# Design review: a nanobody against a thioredoxin-like protein

Target, a thioredoxin-like protein: MSSEKIVFFDLPSKEPCVAWSLNPWKTRLLLNYKGLDYETKWIEYPDIKPTLQPHIEPNDTRWPYTIPAIKFPDGTWSQESRRIADLIEKRYPEPSAHLDSPYQSRIEEVVPRAFRPLMAIGLNQIPKRLLNPASVEYWMKDRTDIVGCDLAEHEAKNGGEAAFAAAAPALQEVTAMLKENPDGPFFSGKEVSYADFVWISTLYFFKRIGDDMYEGALNASGDRTVHEIILKAAEPWLKRGDR

Starting nanobody, numbered sequentially along the chain: EVQLVESGGGVVQPGGSLRLSCAASGFTLSDYAMYWYRQAAGIERELIASIYMTGSTDYVDSVKGRFTISRDNSENTMYLQMNSLRAEDTGLYYCAKDEDSLRLFLVRRLKDYLVWGQGTLVTVSS

Here is the predicted structure of the unmutated complex.
């Protein structure tokens, strides 16, 4: 039996199709960092469950079947970005992603606090700017159920400068974290870790939503330069977002 | 103080029905996503039904068509109507309140981020 490549299931954007979503970018950065041979299978939102359900146990979340998901050459399937990261690190230990970094739990606690207020903008803008028609209906229903009202109304009330002001404390906390080891661009300084991929994915997600989101987040961060520096350092791993 | 009090559990024969209630206090029930979980002996709690702020509902496949989640906003109470009960439905039934719906995008396990009631026992035995 011949082995197959790693198959990475990711969410598409409108043409030109480039990876955009936060959680899948954590896995994509890891795959690119390790130089692994993989191919991307783009899956629209309504197709996630029918694609994954025959092969993978459901998550205990609102979304039992999610992207990122991965199929290894030995036929093993997995979903959920951290579970996938643990499997990748075990199977392909070099170069290490240092999943035990002391920054890992810290960044995972901070990111939701920045993400939450900015999704007043993102929940309404993502379907307009990024999603193919096949996924728009799914998104609008699911995210309206989450916020309890129309997404444009939610943005009108909670978006704009108020959203960036609400995110600012968390963004400034990440700024401080990046300054703790100033001898390099990453949280631990010169050595990159999966914790850095979490933040790089968050920044790139904002950038993919649009310049208004990205620039607004950087302006609220207290010092945009440390975020620009880590994102620049990640360019070798960000270059492959389309295949 | 946020509190959730389940009631309506009991012993019932296979094929029977029960209606569970979850009385909420300290918050307005319709402002949050609300859930029913169940726990059989030796198993982790499992999500079985959800009701969202919009009134939309979701169910796991094993209870679809047999169970109905609903709420009465004037009584600040959520219900689970359980019909066609089976022995496998035996367990502790918990209602749960979502703390932060937007955090759900980033969390691995929903149940780690919920506020829980104390549970009500349902026994389905012949």
């Amino acid at each position: 039996m011949s082995s197959e490549k790693i198959v990475f299931f990711d969410l598409p954007s409108k043409e030109p199709c480039v990876a955009w979503s936060l959680n899948p970018w954590k896995t994509r950065l890891l795959l690119n960092y390790k130089g692994l041979d993989y191919e991307t299978k783009w899956i629209e939102y309504p197709d996630i469950k029918p694609t994954l359900q025959p092969h993978i146990e459901p998550n205990d979340t609102r979304w039992p079947y999610t992207i990122p998901a991965i199929k290894f050459p030995d036929g093993t399937w997995s979903q959920e970005s951290r579970r996938i990261a643990d499997l990748i690190e075990k199977r392909y230990p070099e170069p290490s992603a240092h999943l035990d970094s002391p920054y890992q739990s810290r960044i995972e606690e901070v990111v939701p606090r920045a993400f939450r207020p900015l999704m007043a903008i993102g929940l309404n803008q993502i379907p307009k700017r990024l999603l193919n028609p096949a996924s728009v209906e799914y998104w609008m229903k699911d995210r309206t159920d989450i916020v309890g009202c129309d997404l444009a109304e939610h943005e009108a009330k909670n978006g704009g400068e108020a959203a960036f002001a609400a995110a600012a404390p968390a963004l400034q906390e990440v700024t401080a974290m990046l300054k703790e080891n100033p001898d390099g661009p990453f949280f631990s300084g010169k050595e990159v870790s999966y914790a850095d991929f979490v933040w790089i994915s968050t920044l790139y997600f904002f950038k993919r939503i649009g310049d208004d989101m990205y620039e607004g987040a950087l302006n609220a961060s207290g010092d945009r330069t440390v975020h620009e520096i880590i994102l620049k350092a990640a360019e070798p791993w960000l270059k492959r977002g389309d295949r | 103080e946020v509190q959730l009090v389940e009631s309506g559990g009991g012993v019932v024969q296979p094929g029977g029905s029960l209606r569970l209630s979850c009385a909420a206090s300290g918050f307005t029930l319709s402002d949050y996503a609300m859930y029913w979980y169940r726990q059989a002996a030796g198993i982790e709690r499992e999500l079985i039904a959800s009701i969202y702020m919009t009134g939309s509902t979701d169910y796991v496949d094993s209870v679809k068509g047999r169970f109905t989640i609903s709420r009465d906003n004037s009584e600040n109470t959520m219900y689970l109507q359980m019909n066609s009960l089976r022995a496998e439905d035996t367990g502790l039934y918990y209602c749960a309140k979502d703390e932060d719906s937007l955090r759900l995008f980033l969390v691995r396990r929903l149940k780690d981020y919920l506020v829980w009631g104390q549970g009500t026992l349902v026994t389905v035995s012949s």

Nothing here has been measured: all structures and outcomes come from a structure prediction model.

## CDR3 and CDR2 around target Trp63, Phe115 and Asp145

Candidate 1 makes R103G and L104F in CDR3, and ranks lower than the starting design, which remains the incumbent. In that design, binder Arg103 rests against target Pro112, and binder Leu104 against target Arg62 and Trp63. The model cannot place the edited nanobody reliably. Glycine may loosen the loop, or phenylalanine may fit poorly where leucine sits, but the edits cannot be separated.

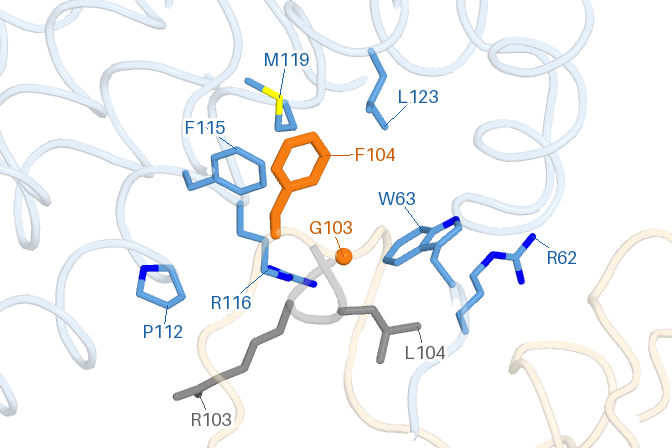
R103G and L104F laid onto the earlier pose, with old side chains gray, new ones orange, and target residues, including Arg62, Trp63 and Pro112, blue. Throughout, dashed lines are the polar contacts of just the one model drawn; the text goes by what most predictions agree on, which may be fewer bonds.

Candidate 2 combines Y52H, T54D and F105L, and is predicted to destabilize the complex. In the incumbent's CDR2, Tyr52 hydrogen-bonds to target Arg62 and Thr54 to target Asp145. Its Phe105 nestles among target Trp63, Phe115, Leu123, Arg143 and Ile146. No dependable structure emerges for the candidate. An aspartate beside Asp145 could be repelled, and the smaller side chains at 52 and 105 could leave gaps.

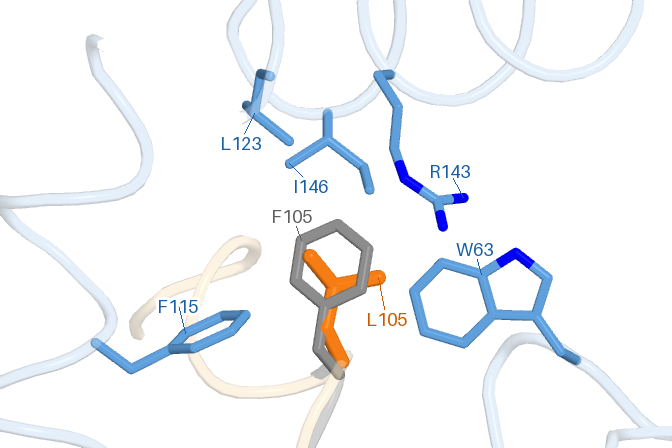
F105L among target Trp63, Phe115, Leu123, Arg143 and Ile146.

Candidate 3, with L106F and K111R, ranks higher and becomes the incumbent. Binder Phe106 keeps leucine's contacts with target Val111, Pro112 and Phe115 and also reaches Leu22. Binder Arg111 retains the salt bridge to target Asp60 and adds a backbone hydrogen bond to it. Elsewhere, binder Asp61 gains polar contacts with target Lys49 and Gln53, and binder Ser101 hydrogen-bonds to the backbone of target Ile146. The ring plausibly covers this nonpolar patch more fully, though neither edit is tested alone.

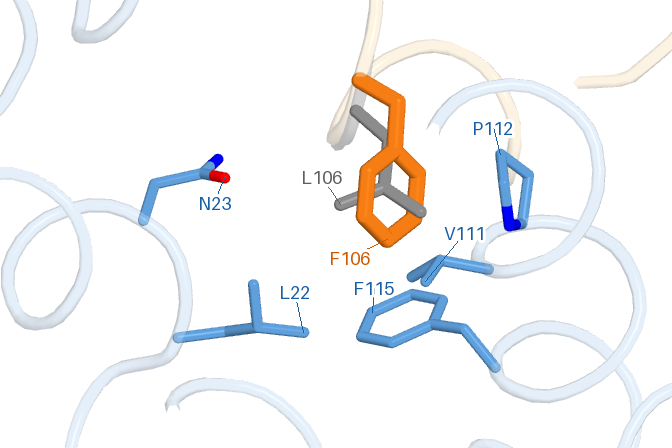
L106F beside target Leu22, Asn23, Val111, Pro112 and Phe115.

Candidate 4 carries M53T, S101A and L110I, and the predicted effect is strongly negative. The incumbent's Met53 lies over target Val147 and Gly148, its Ser101 bonds to target Ile146, and its Leu110 pairs backbone to backbone with target Asp60. The candidate's placement is too uncertain to read. Alanine has no hydroxyl to offer, threonine has less reach than methionine, and beta-branched isoleucine might disturb the backbone pairing.

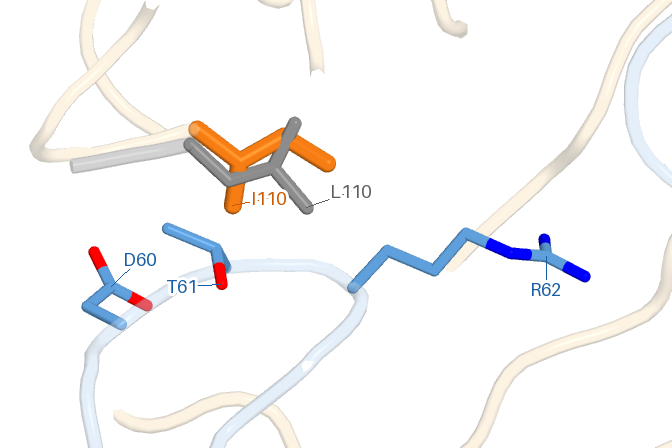
L110I next to target Asp60, Thr61 and Arg62.

With F106T and R109H, candidate 5 is far less likely to bind, by the model, which finds no convincing arrangement for it. The incumbent's Arg109 only grazes target Asp60 and Thr61, whereas its Phe106 covers the nonpolar patch around target Pro112. Trading that ring for a small polar side chain is the likelier cause, although R109H may contribute.

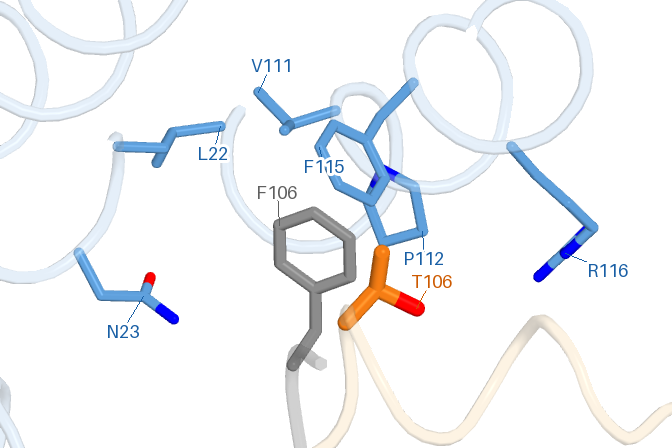
F106T with target residues including Leu22, Val111, Pro112 and Phe115.

## CDR1, CDR2 and CDR3 around target Ile146 and Asp60

Candidate 6 makes the single CDR1 edit A33I, which is predicted to stabilize the complex and is carried forward. Binder Ala33 has no persistent target contact, and isoleucine just brushes target Ile146. A close approach between the like charges of binder Arg108 and target Arg83 also disappears. The added bulk may support the neighboring loops, but so light a contact does not clearly explain the gain.

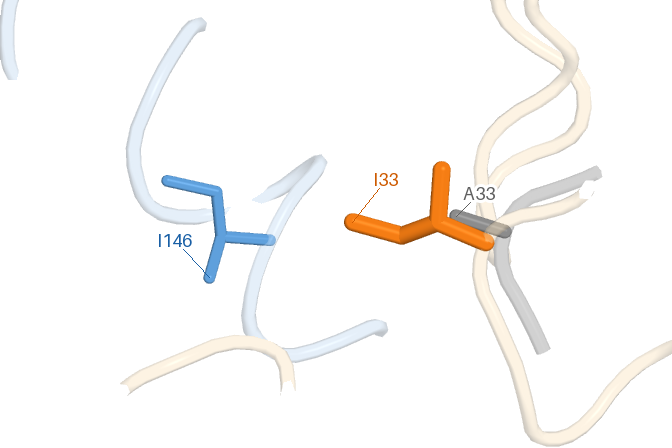
A33I near target Ile146.

Candidate 7 brings together S56R, F106I and L110H, and ranks far lower. In the incumbent, Ser56 hydrogen-bonds to target Asp145, Phe106 occupies the nonpolar patch, and Leu110 lies along target Asp60 and Thr61. With no trustworthy structure for the candidate, the cause stays open. Arginine may be too long for serine's place despite its complementary charge, and the other edits may each cost nonpolar contact.

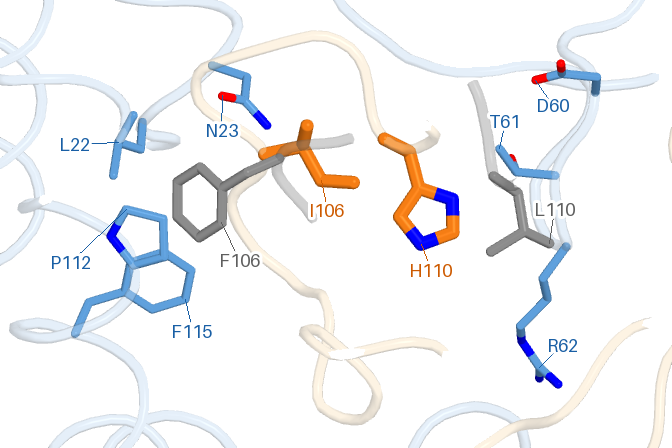
F106I and L110H with target residues including Asp60, Thr61, Pro112 and Phe115.

Candidate 8 has only Y52N, and its predicted effect is large and negative. Binder Tyr52 lies against target Arg62 and Asp145 and hydrogen-bonds to the arginine. Asparagine forms hydrogen bonds with Asp145, including its backbone, but gives up Arg62, and binder Ser101 no longer sits snugly against target Ile146. Tyrosine's ability to span Arg62 and Asp145 appears to matter more than added hydrogen bonds on one side.

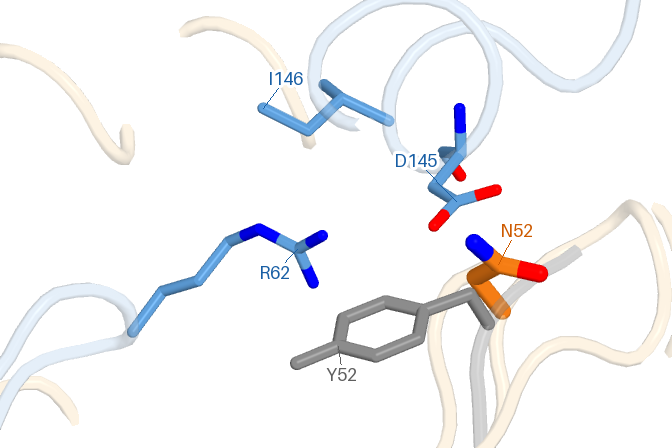
Y52N beside target Arg62, Asp145 and Ile146.

## CDR3 at the charged target residues Glu80, Arg116 and Asp60

Candidate 9, R108N, ranks about level with the incumbent, which stays. Binder Arg108 forms a salt bridge with target Glu80 but also lies against the positively charged target Arg82. Asparagine simply rests on Glu80. Losing an attraction and a repulsion together may roughly cancel.

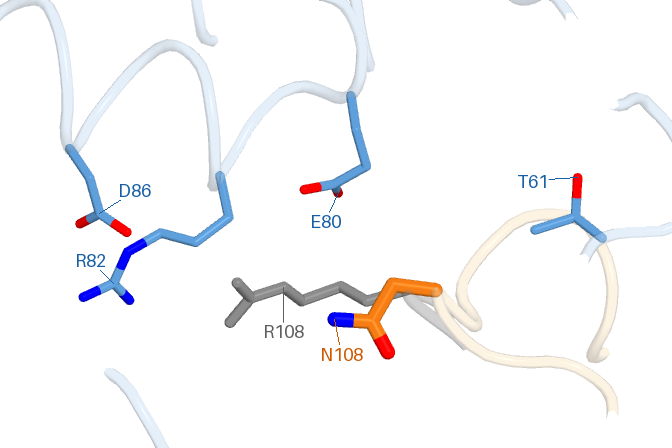
R108N with target Thr61, Glu80, Arg82 and Asp86.

Candidate 10 pairs L102K with R111T and is predicted to destabilize the complex severely. The incumbent's Leu102 leans on target Arg116, while its Arg111 forms the salt bridge to target Asp60. The new contacts cannot be read with confidence, but both edits look electrostatically costly: lysine would put a positive charge beside Arg116, and threonine has none to offer Asp60.

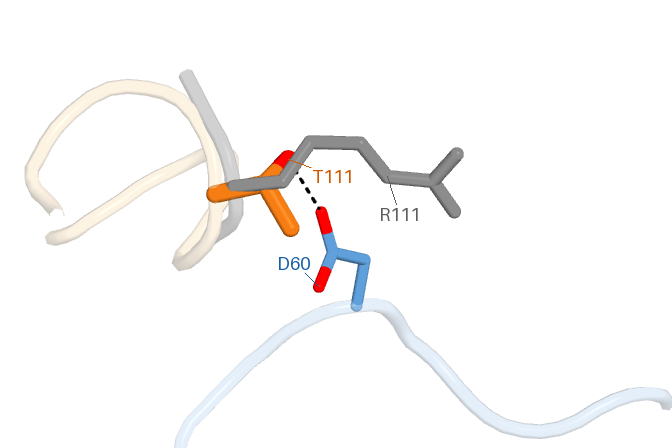
R111T beside target Asp60.

## CDR3 along the target helix bearing Pro112 and Phe115

Candidate 11 makes F105S alone and, by the model, is much less likely to bind. Binder Phe105 sits among target Trp63, Phe115, Arg143 and Ile146, with a backbone hydrogen bond to target Asn23. The serine variant has no well-defined position on the target. Serine could in principle keep the backbone bond, so the result suggests that the ring is an anchor.

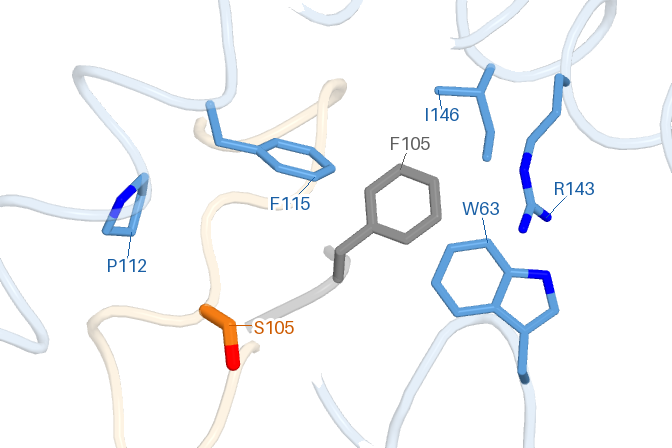
F105S laid onto the earlier pose, with target Trp63, Pro112, Phe115, Arg143 and Ile146.

For candidate 12, with L102Q, F105Y and F106V, the predicted effect is negative. The loop's contacts rearrange. Binder Tyr105 leaves target Trp63, hydrogen-bonds to target Lys26 and takes over the patch at target Val111, Pro112 and Phe115, while binder Val106 moves to Trp63. Binder Gln102 meets target Val147 and holds target Arg116 through a backbone hydrogen bond in place of leucine's packing.

Binder Leu104 also shifts from target Arg62 to Leu123 and Ile146, and binder Ser101 loses its hold on Ile146. This alternative fit seems poorer, though no single edit can be blamed.

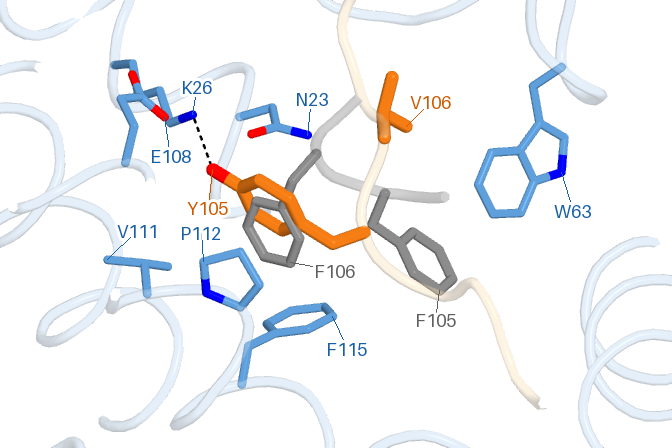
F105Y and F106V with target residues including Lys26, Trp63, Val111, Pro112 and Phe115.

Candidate 13 introduces R103L, V107Y and R111K, and ranks higher, replacing the incumbent. Where binder Arg103 only skims target Pro112, leucine settles against both Pro112 and Arg116. Binder position 107 stays in marginal contact with target Thr61, and the restored Lys111 keeps arginine's interactions with target Asp60. Binder Phe106 loses target Leu22, so that contact seems dispensable. Exchanging a positive charge near Arg116 for nonpolar contact is a plausible source of the gain, but R103L is not isolated.

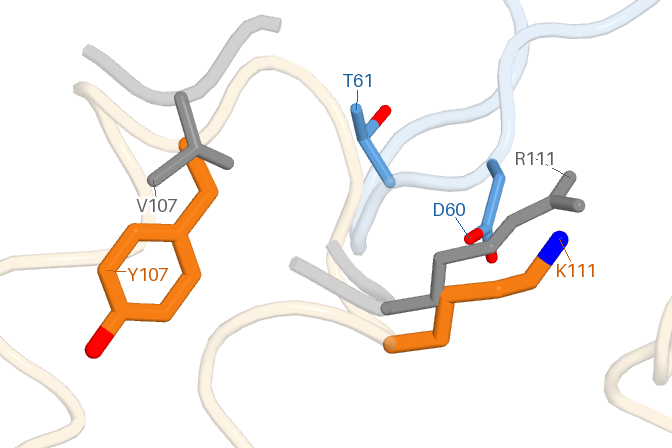
R111K and V107Y near target Asp60 and Thr61.

Candidate 14 makes L103W and is less likely to bind, by the model, so Leu103 stays. Tryptophan keeps the contact with target Pro112 but exchanges target Arg116 for Arg113, while binder Tyr37 gains packing against target Asp60. The large ring may be unable to lie between Pro112 and Arg116 as leucine does.

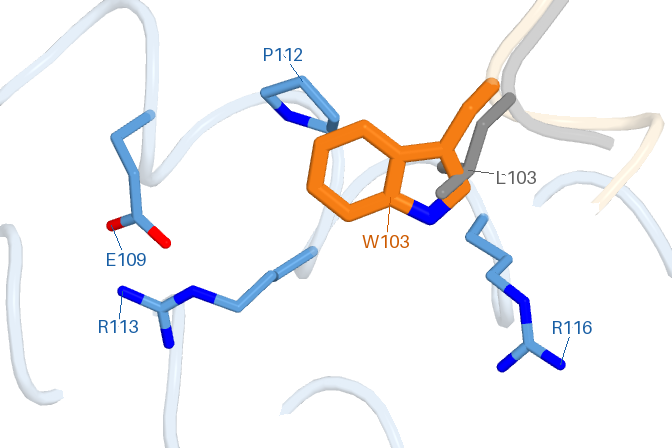
L103W with target Glu109, Pro112, Arg113 and Arg116.

## The whole interface

The best design overall is candidate 13: EVQLVESGGGVVQPGGSLRLSCAASGFTLSDYIMYWYRQAAGIERELIASIYMTGSTDYVDSVKGRFTISRDNSENTMYLQMNSLRAEDTGLYYCAKDEDSLLLFFYRRLKDYLVWGQGTLVTVSS

It differs from the start by A33I, R103L, L106F and V107Y and ranks far higher, although the model is only moderately confident of its interface.

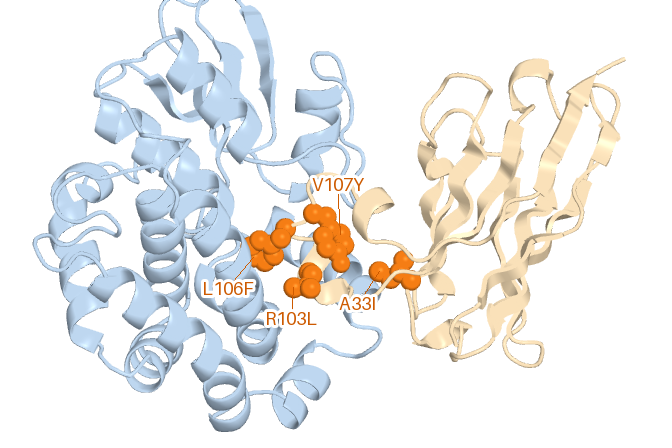
The final complex, with the target pale blue, the binder pale orange and the side chains that differ from the start as orange spheres.

The predictions favor a nonpolar CDR3 stretch, binder positions 102 to 106, against target Trp63 and the helix from Val111 to Arg116. Phenylalanine is preferred at 105 and apparently at 106, although every edit at 106 comes with others. Leucine ranks above tryptophan at 103. Outside CDR3, single edits support isoleucine at 33 and a tyrosine at 52 that spans target Arg62 and Asp145.

Around this core, the best-ranked design keeps small hydroxyl side chains at binder positions 54 and 56 for target Asp145, and at 101 for the backbone of target Ile146. Binder Asp100, never varied, pairs with target Arg116. Target Asp60 is met by the backbone of binder Leu110 and by a positive charge at 111, where lysine and arginine both serve. Binder position 108 tolerates asparagine.

The predictions argue most directly against small polar replacements for binder Tyr52 or Phe105. On the weaker evidence of combined edits, they also disfavor shrinking Phe106, removing the charge at 111, and placing like charges beside target Asp145 or Arg116.